Interviewer: What surface does this 64-residue minibinder cover?

Designer: A largely hydrophobic patch of helices and neighbouring loops on the ATP-grasp domain of GshAB, the bifunctional glutathione biosynthesis protein of Listeria welshimeri. All structures and binding effects here are computed, and would need confirming by experiment.

Interviewer: The target sequence is: KLVLAENNIRVPFGDSFSDQALALEAFSLFKDKQIVVKPKSTNYGWGISIFKNKFTTEDYQEALNIAFSYDSSVIIEEFIPGDEFRFLVINDKVEAVLKRVPANVTGDGIHTVRELVEEKNMDPLRGTDHLKPLEKIRTGPEETLMLSMQKLSWDSIPKANETIYLRENSNVSTGGDSIDYTAEMDDYFKEIAIRATQVLDAKICGVDIIVPRETIDRDKHAIIELNFNPAMHMHCFPYQGEQKKIGDKILDFLF

The starting binder, our current lead, is: RKRLDDITDEERQELFDFFSLYDKSTIDSFPYLMDQPKNFQFVYEDGKQYIKDKDGNLILLEKR

Predicted complex (target, then binder):
């Protein structure tokens, strides 16, 4: 993270704290940023506070009180609005880009959320325990809470083309989608991914970037992870889009 | 620690066979791909990236 920042590559500012007094003293580092305050380990999104606007010391202290009530360790980090993308960089070229989308269903004005999830889970790509490239969308307490926070239930009937999210995170393990976005991704972000791998002298790297949805905000992106042993199979079996021949690209680099 | 140019023809064939599986796999063959032993992994160490073979040997990734 530090090496990337020294090379003018944007990374989220943040830290973890196990001492609430130290976390409170850090207010001045966070007061002028959009931030997330959350327990290090949390279920159902409980204990998470997000500050998108100016907030007071009292607001910050309350967020800490809540987060520390769920875990002895609390994470405070810059909030980066946008969509999450995985860039696969091989030999200084972006060979594939996946858009990572949290578990979701798209309404048709006819079927309930429950029915839409059941239908989406019939996709041959989805399974359990990593037996398929994608995981089935779960129907447990976390998803129920997520619906309830959107004032929805499993029996709600979403409007045609309305997307309903069942999780906030885009993890494959919770039923997220991996959508091929290689052709659609702006070269601006592809070059950022390439620069990040070059700065670290890596040849094969998975680069996770939050990309703002609006072009006017494109400089408000951030690299959130670099993986030097990236999972290649996700690029081979996207939920939507072209299956990429990643093996050929690796072999071309090696030989 | 080895360089890519210094590997044997046998090691080269093993790399070829391993990475070729990603392009040959289908939904039906996916469990087979996931059951492959971890013959090769990428490792980042001391500012350099390597391929780690089944015996733990590191092969440096560098420009061709």
């Amino acid at each position: 993270k530090l090496v990337l920042a020294e090379n003018n590559i944007r990374v989220p500012f943040g830290d973890s704290f196990s001492d609430q007094a130290l976390a409170l003293e850090a207010f001045s580092l966070f007061k002028d940023k959009q931030i997330v305050v959350k327990p290090k380990s949390t279920n159902y999104g409980w204990g998470i506070s997000i500050f998108k606007n100016k907030f007071t010391t009292e607001d910050y202290q309350e967020a800490l009180n809540i987060a520390f009530s769920y875990d002895s360790s609390v994470i405070i980090e810059e909030f980066i609005p946008g969509d999450e993308f995985r860039f696969l960089v091989i030999n200084d070229k972006v060979e594939a880009v996946l858009k990572r989308v949290p578990a979701n269903v798209t309404g048709d004005g006819i079927h309930t959320v429950r029915e839409l999830v059941e239908e989406k889970n019939m996709d041959p790509l989805r399974g359990t325990d990593h037996l398929k490239p994608l995981e089935k969308i779960r129907t447990g307490p976390e998803e129920t809470l997520m619906l309830s926070m959107q004032k929805l239930s499993w029996d709600s009937i979403p409007k045609a083309n309305e997307t309903i999210y069942l999780r906030e995170n885009s993890n494959v393990s919770t039923g997220g989608d991996s959508i091929d976005y290689t052709a659609e991704m702006d070269d601006y972000f592809k070059e950022i991914a390439i620069r990040a791998t070059q700065v670290l002298d890596a040849k094969i790297c998975g680069v996770d970037i939050i990309v703002p949805r609006e072009t006017i905000d494109r400089d408000k992106h951030a690299i959130i992870e670099l993986n030097f042993n990236p999972a290649m199979h996700m690029h081979c079996f996207p939920y939507q889009g072209e299956q990429k021949k990643i093996g050929d690209k690796i072999l071309d680099f090696l030989f | 620690r080895k360089r890519l140019d210094d590997i044997t023809d046998e090691e080269r064939q093993e790399l070829f066979d391993f990475f070729s599986l990603y392009d040959k796999s289908t939904i039906d063959s996916f469990p087979y791909l996931m059951d492959q032993p971890k013959n090769f992994q990428f490792v980042y160490e001391d500012g350099k990236q390597y391929i780690k073979d089944k015996d733990g040997n590191l092969i440096l990734l560098e420009k061709r």

What would you expect from R64K?

Designer: Much weaker predicted binding. Binder loop residue Arg64 only grazes target Phe253 and Phe255, yet with lysine the binder cannot be placed reliably. Those slight contacts don't explain it.

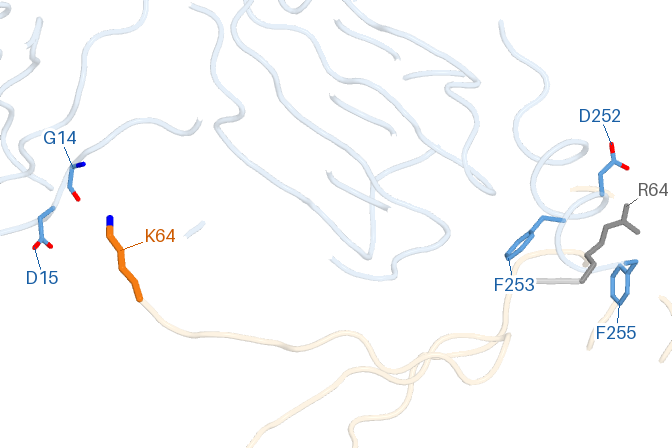
R64K overlaid on the earlier pose near target Asp252, Phe253 and Phe255, with the old side chain gray, the new orange and target residues blue. Dashes in these pictures mark polar contacts in a single prediction; the text goes by what most predictions agree on, which may be fewer bonds.

Interviewer: Is the effect of R12D on affinity positive, negative or null?

Designer: About null, as modelled. In the binder's first helix, aspartate rests against target Phe255 as arginine does, suggesting that charge matters little here.

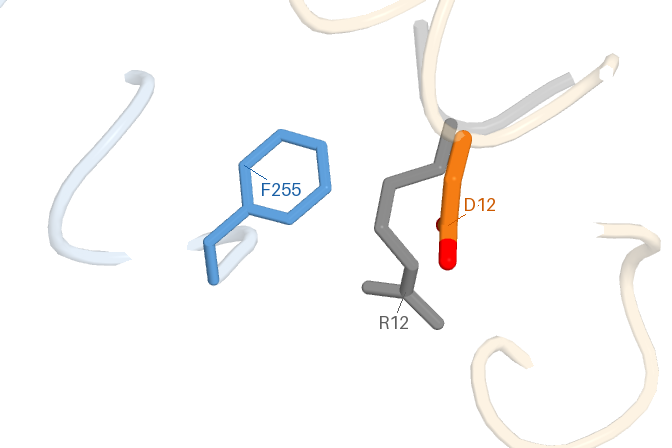
R12D beside target Phe255.

Interviewer: True or false: the Q49R design and the current lead bind about equally?

Designer: False; predicted binding is far worse. Gln49, on the binder's second strand, touches target Ala202 and Ile204 and hydrogen-bonds to the backbone of Lys203, Ile204 and Phe228. Arginine yields no dependable pose, probably because it cannot reproduce the compact amide's mix of donor and acceptor.

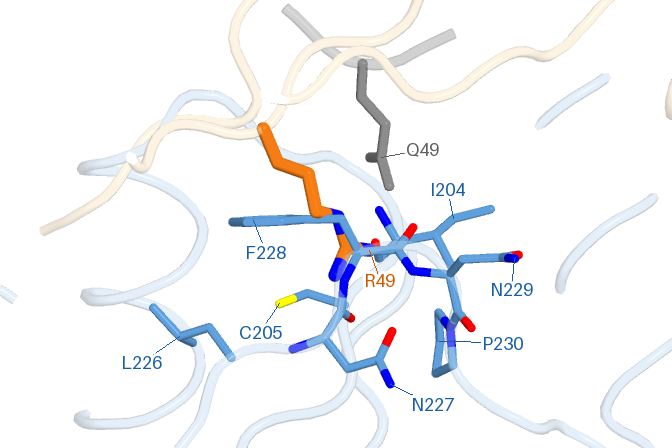
Q49R overlaid on the earlier pose near target Ile204, Phe228 and Asn229.

Interviewer: What does R12K+I51T do to binding?

Designer: It becomes much weaker in the prediction, with no clear placement. In the lead, binder Arg12 meets target Phe255, and Ile51, on the binder's second strand, meets target Leu254. Threonine may supply too little hydrophobic surface, but this design doesn't separate the changes.

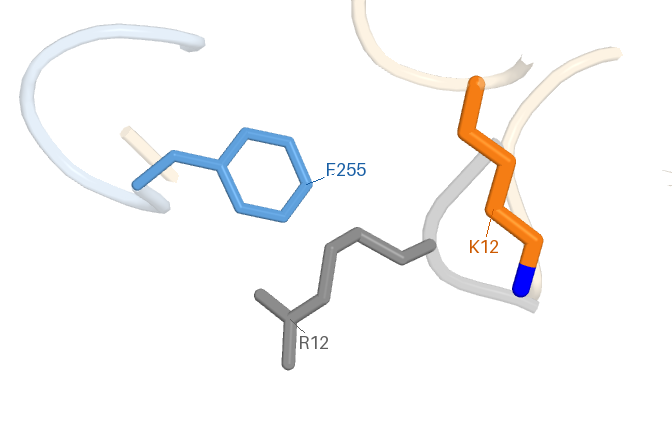
R12K overlaid on the earlier pose beside target Phe255.

Interviewer: What should we expect with D23L?

Designer: Expect much weaker binding. Asp23, in the binder's first helix, hydrogen-bonds to the backbone of target Ile246, Gly247 and Asp248, apparently capping a helix despite the nearby like charge. Leucine cannot make those bonds, which may be why no reliable pose emerges.

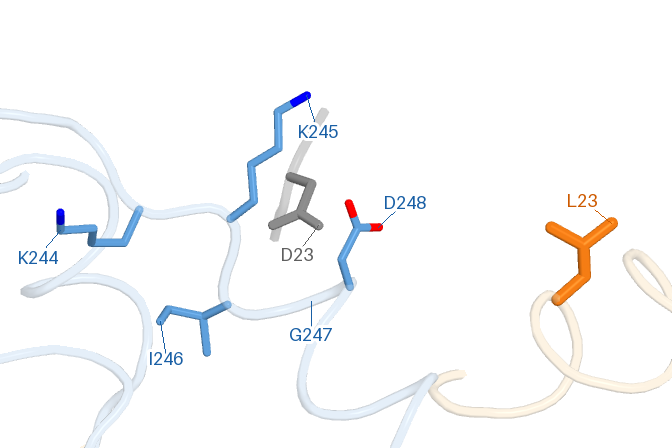
D23L overlaid on the earlier pose near target Ile246, Gly247 and Asp248.

Interviewer: Is F30Y positive, negative or null for affinity?

Designer: Essentially null, by prediction. In the binder's second helix, either ring lies against target Leu131, Lys132, Pro133, His233 and Phe237. Tyrosine adds a hydrogen bond to that histidine without evident benefit.

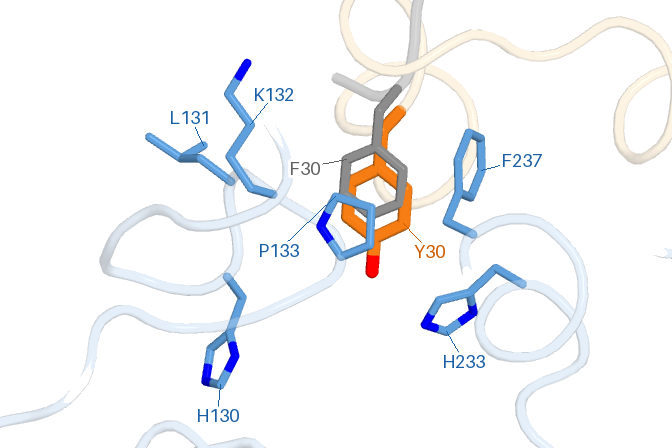
F30Y among target Leu131, Lys132, Pro133, His233 and Phe237.

Interviewer: Suppose I claim that T26D binds about as well as the current lead.

Designer: True, as computed. Either residue in this binder loop only brushes target Phe237. New contacts elsewhere, including binder Tyr22 with target Cys236, bring no clear advantage.

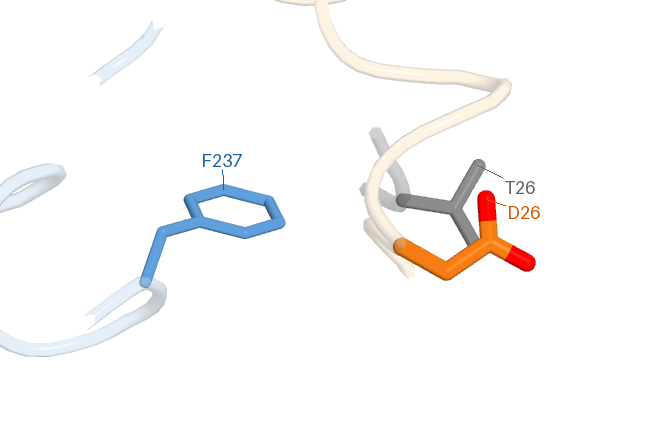
T26D beside target Phe237.

Interviewer: What consequence does R64S have?

Designer: Hardly any for predicted binding. Serine gives up arginine's glancing contacts, while binder Lys63 gains a hydrogen bond to the backbone of target Phe253. Arginine itself therefore seems dispensable. The starting binder remains the current lead.

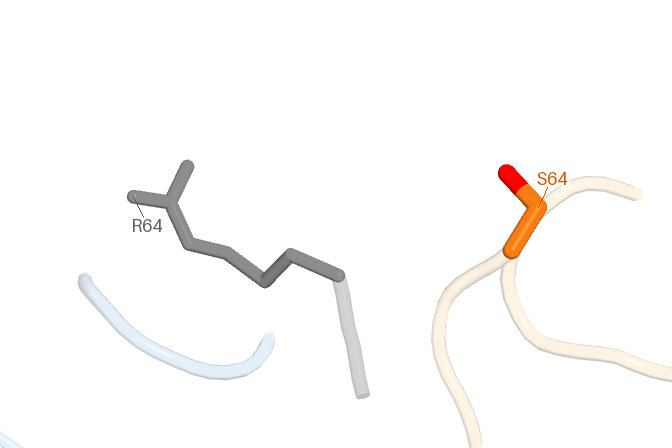
R64S with the old binder overlaid on the new pose and no target residue close enough to draw.

Interviewer: What would you expect from F16K+D35E?

Designer: Expect stronger binding; this becomes the current lead. In the binder's first helix, Phe16 touches target Leu251, whereas Lys16 reaches Phe255 too, plausibly through its long hydrocarbon stem. Binder Tyr22 also gains target Cys236. Position 35, in the binder's second helix, has no lasting contact either way, but neither change can be credited alone.

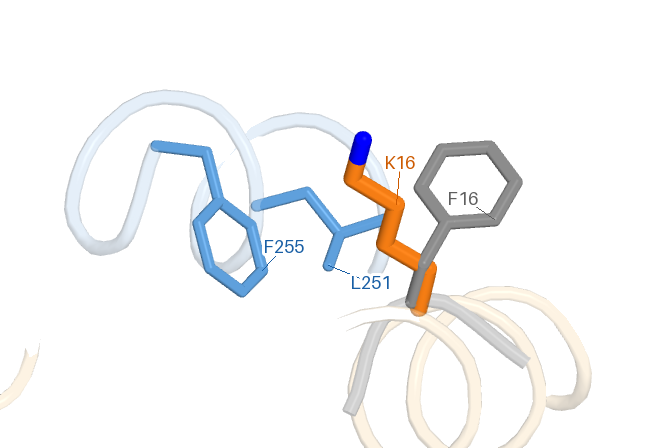
F16K beside target Leu251 and Phe255.

Interviewer: Is the effect of I51Y positive, negative or null?

Designer: Strongly negative in the prediction. Tyrosine loses isoleucine's contact with target Leu254, and binder Asp23 loses its bond to target Ile246. Together with the threonine design, this suggests that the site prefers a compact, fully hydrophobic side chain.

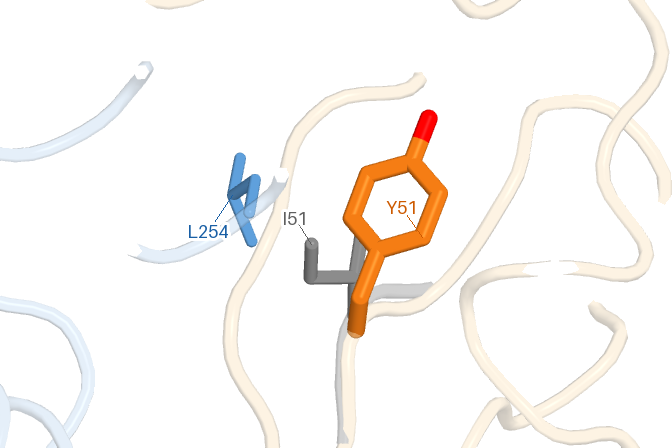
I51Y beside target Leu254.

Interviewer: True or false: T26L+M34N and the current lead bind about equally?

Designer: False; modelled binding is worse. Binder residue 26 still only skims target Phe237. In the binder's second helix, residue 34 trades packing against target His233 for a bond to the backbone of His130. Binder Ile27 and Phe30 both lose target Phe237, so looser packing may be the cost, from either change.

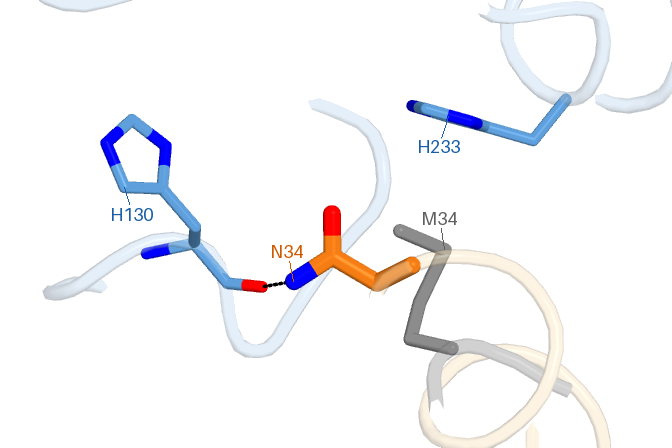
M34N near target His130 and His233.

Interviewer: How does R12K+I27V affect binding?

Designer: It is predicted to stay about the same. Binder Lys12 keeps target Phe255. Valine, in the binder's second helix, loses target Pro124 but retains Leu125, Lys132 and Phe237, which apparently suffices.

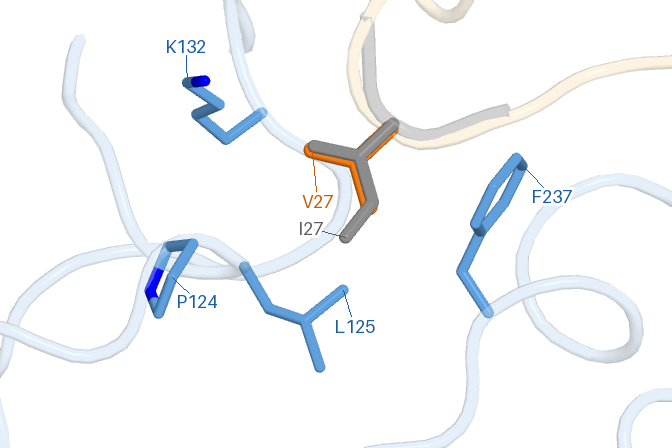
I27V among target Pro124, Leu125, Lys132 and Phe237.

Interviewer: What would you expect from R64K on the current lead?

Designer: Expect roughly unchanged binding. Here arginine bonds to the backbone of target Leu254, while lysine bonds to that of Phe255 and rests against the residue. It looks like an even trade, so the earlier loss is no general rule against lysine.

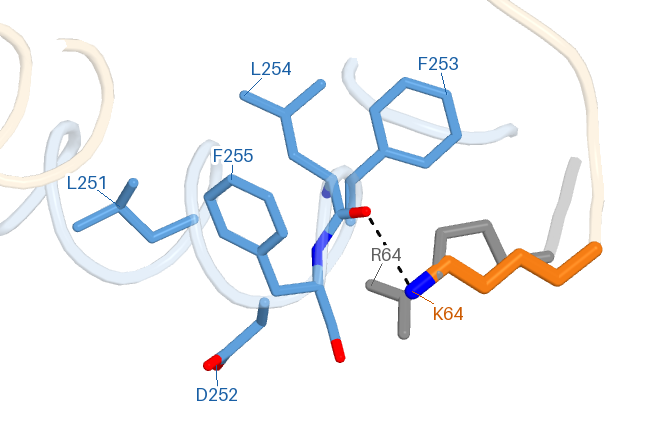
R64K near target Phe253, Leu254 and Phe255.

Interviewer: And R12K alone: positive, negative or null?

Designer: Null, or nearly, as computed. Contact with target Phe255 persists, and binder Tyr22 gains target His233. That points toward I51T as the trouble in the earlier pair, although the lead has since changed.

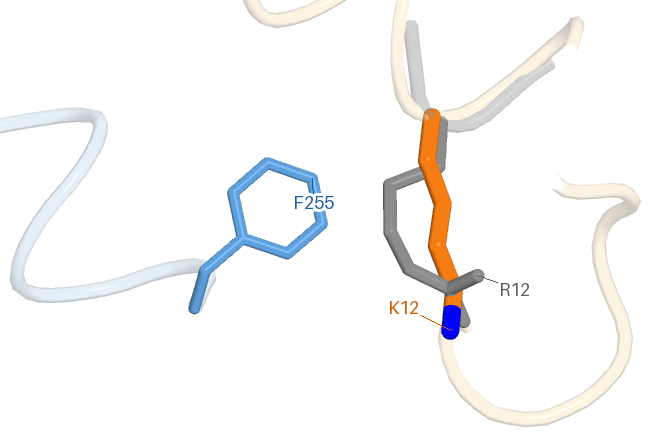
R12K beside target Phe255.

Interviewer: My claim is that P37E binds about as well as the current lead. True?

Designer: False; it is predicted to bind far better, and becomes the current lead. Pro37, in the binder's second helix, makes no stable contact, whereas glutamate hydrogen-bonds to target His233. Binder Tyr22 gains target His233 and Ile246, and binder Gln41 bonds to target Asn229, although binder Gln49 loses its packing against target Ile204. Both the new bond and relief from proline's backbone constraint may contribute.

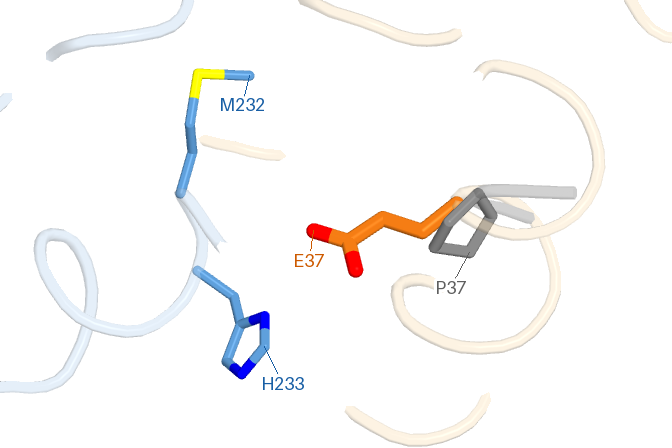
P37E near target Met232 and His233.

Interviewer: What consequence does L4I+Q49K have?

Designer: Predicted binding becomes much weaker, with no trustworthy pose. In the lead, binder loop residue Leu4 touches target Leu254, and binder Gln49 retains its bonds to the target backbone. The resemblance to Q49R makes losing glutamine the likelier cause, but L4I cannot be cleared.

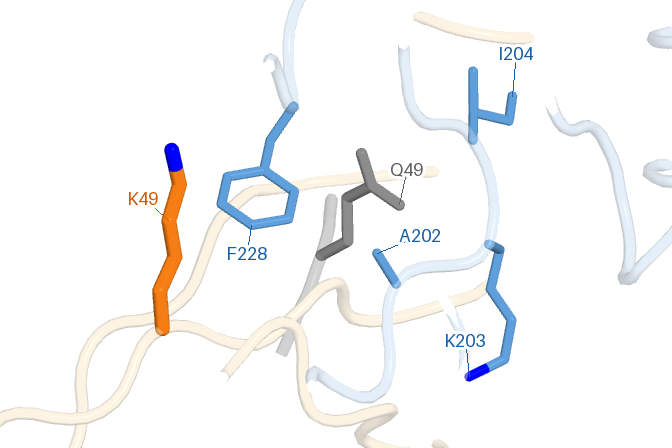
Q49K overlaid on the earlier pose near target Ala202, Lys203, Ile204 and Phe228.

Interviewer: What would you expect from F30L?

Designer: Expect much weaker binding. The pose moves, and leucine merely grazes target Ile250, leaving the ring's site between the target's Leu131 loop, His233 and Phe237. Since tyrosine is tolerated, that site probably needs a broad aromatic face.

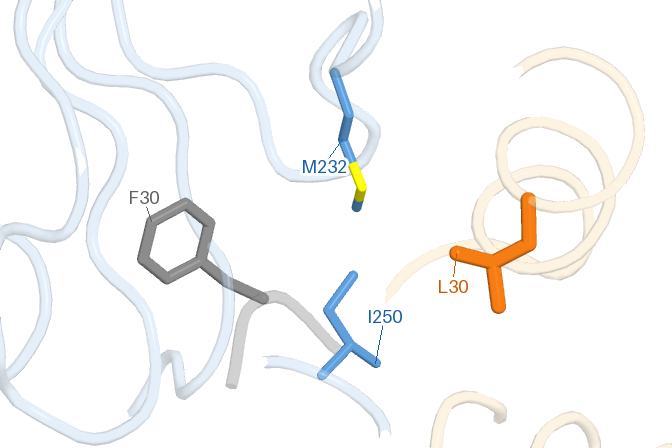
F30L near target Met232 and Ile250, with the old binder overlaid on the new pose.

Interviewer: Is R12T positive, negative or null?

Designer: About null in the prediction, so the current lead stays. Threonine touches target Phe255 just as arginine, lysine and aspartate do, again suggesting a permissive position.

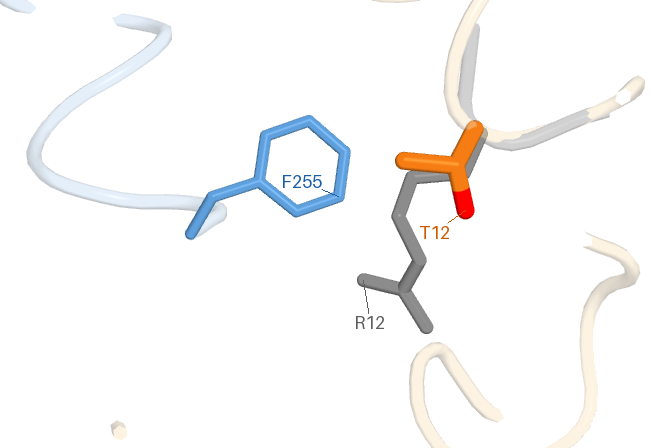
R12T beside target Phe255.

Interviewer: Which design comes out best overall?

Designer: F16K+D35E+P37E, with a confidently modelled interface and far better predicted binding than the start. Its sequence is: RKRLDDITDEERQELKDFFSLYDKSTIDSFPYLMEQEKNFQFVYEDGKQYIKDKDGNLILLEKR

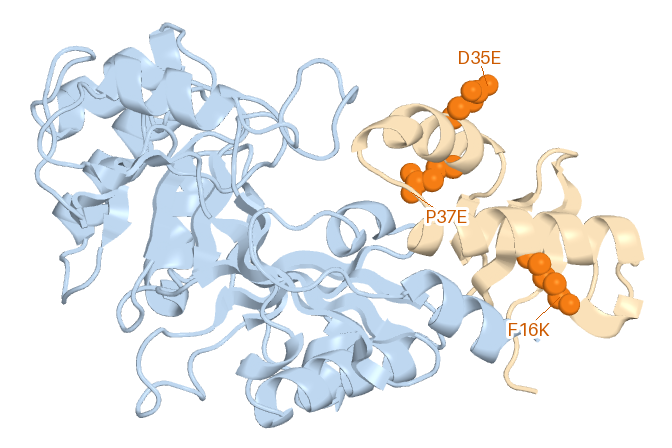
The whole final complex, with the target pale blue, the binder pale orange and the side chains of F16K+D35E+P37E as orange spheres.

Interviewer: So what does this target want from a binder?

Designer: The predictions favor hydrophobic packing alongside well-placed hydrogen bonds. On the binder, that means Asp23 and Gln49 bonding to the target backbone, an aromatic ring at 30, a compact hydrophobe like Ile51, and Glu37 reaching target His233. Binder Lys16 and Glu35 are favored as a pair. The binder's Phe19, Tyr22, Phe42 and Tyr44 also line the interface, though no change probes them.

Binder position 12 accepts varied side chains, while 64 gives mixed results. The predictions argue against leucine at 23 or 30, long positive side chains at 49, tyrosine and probably threonine at 51, and the T26L+M34N pair.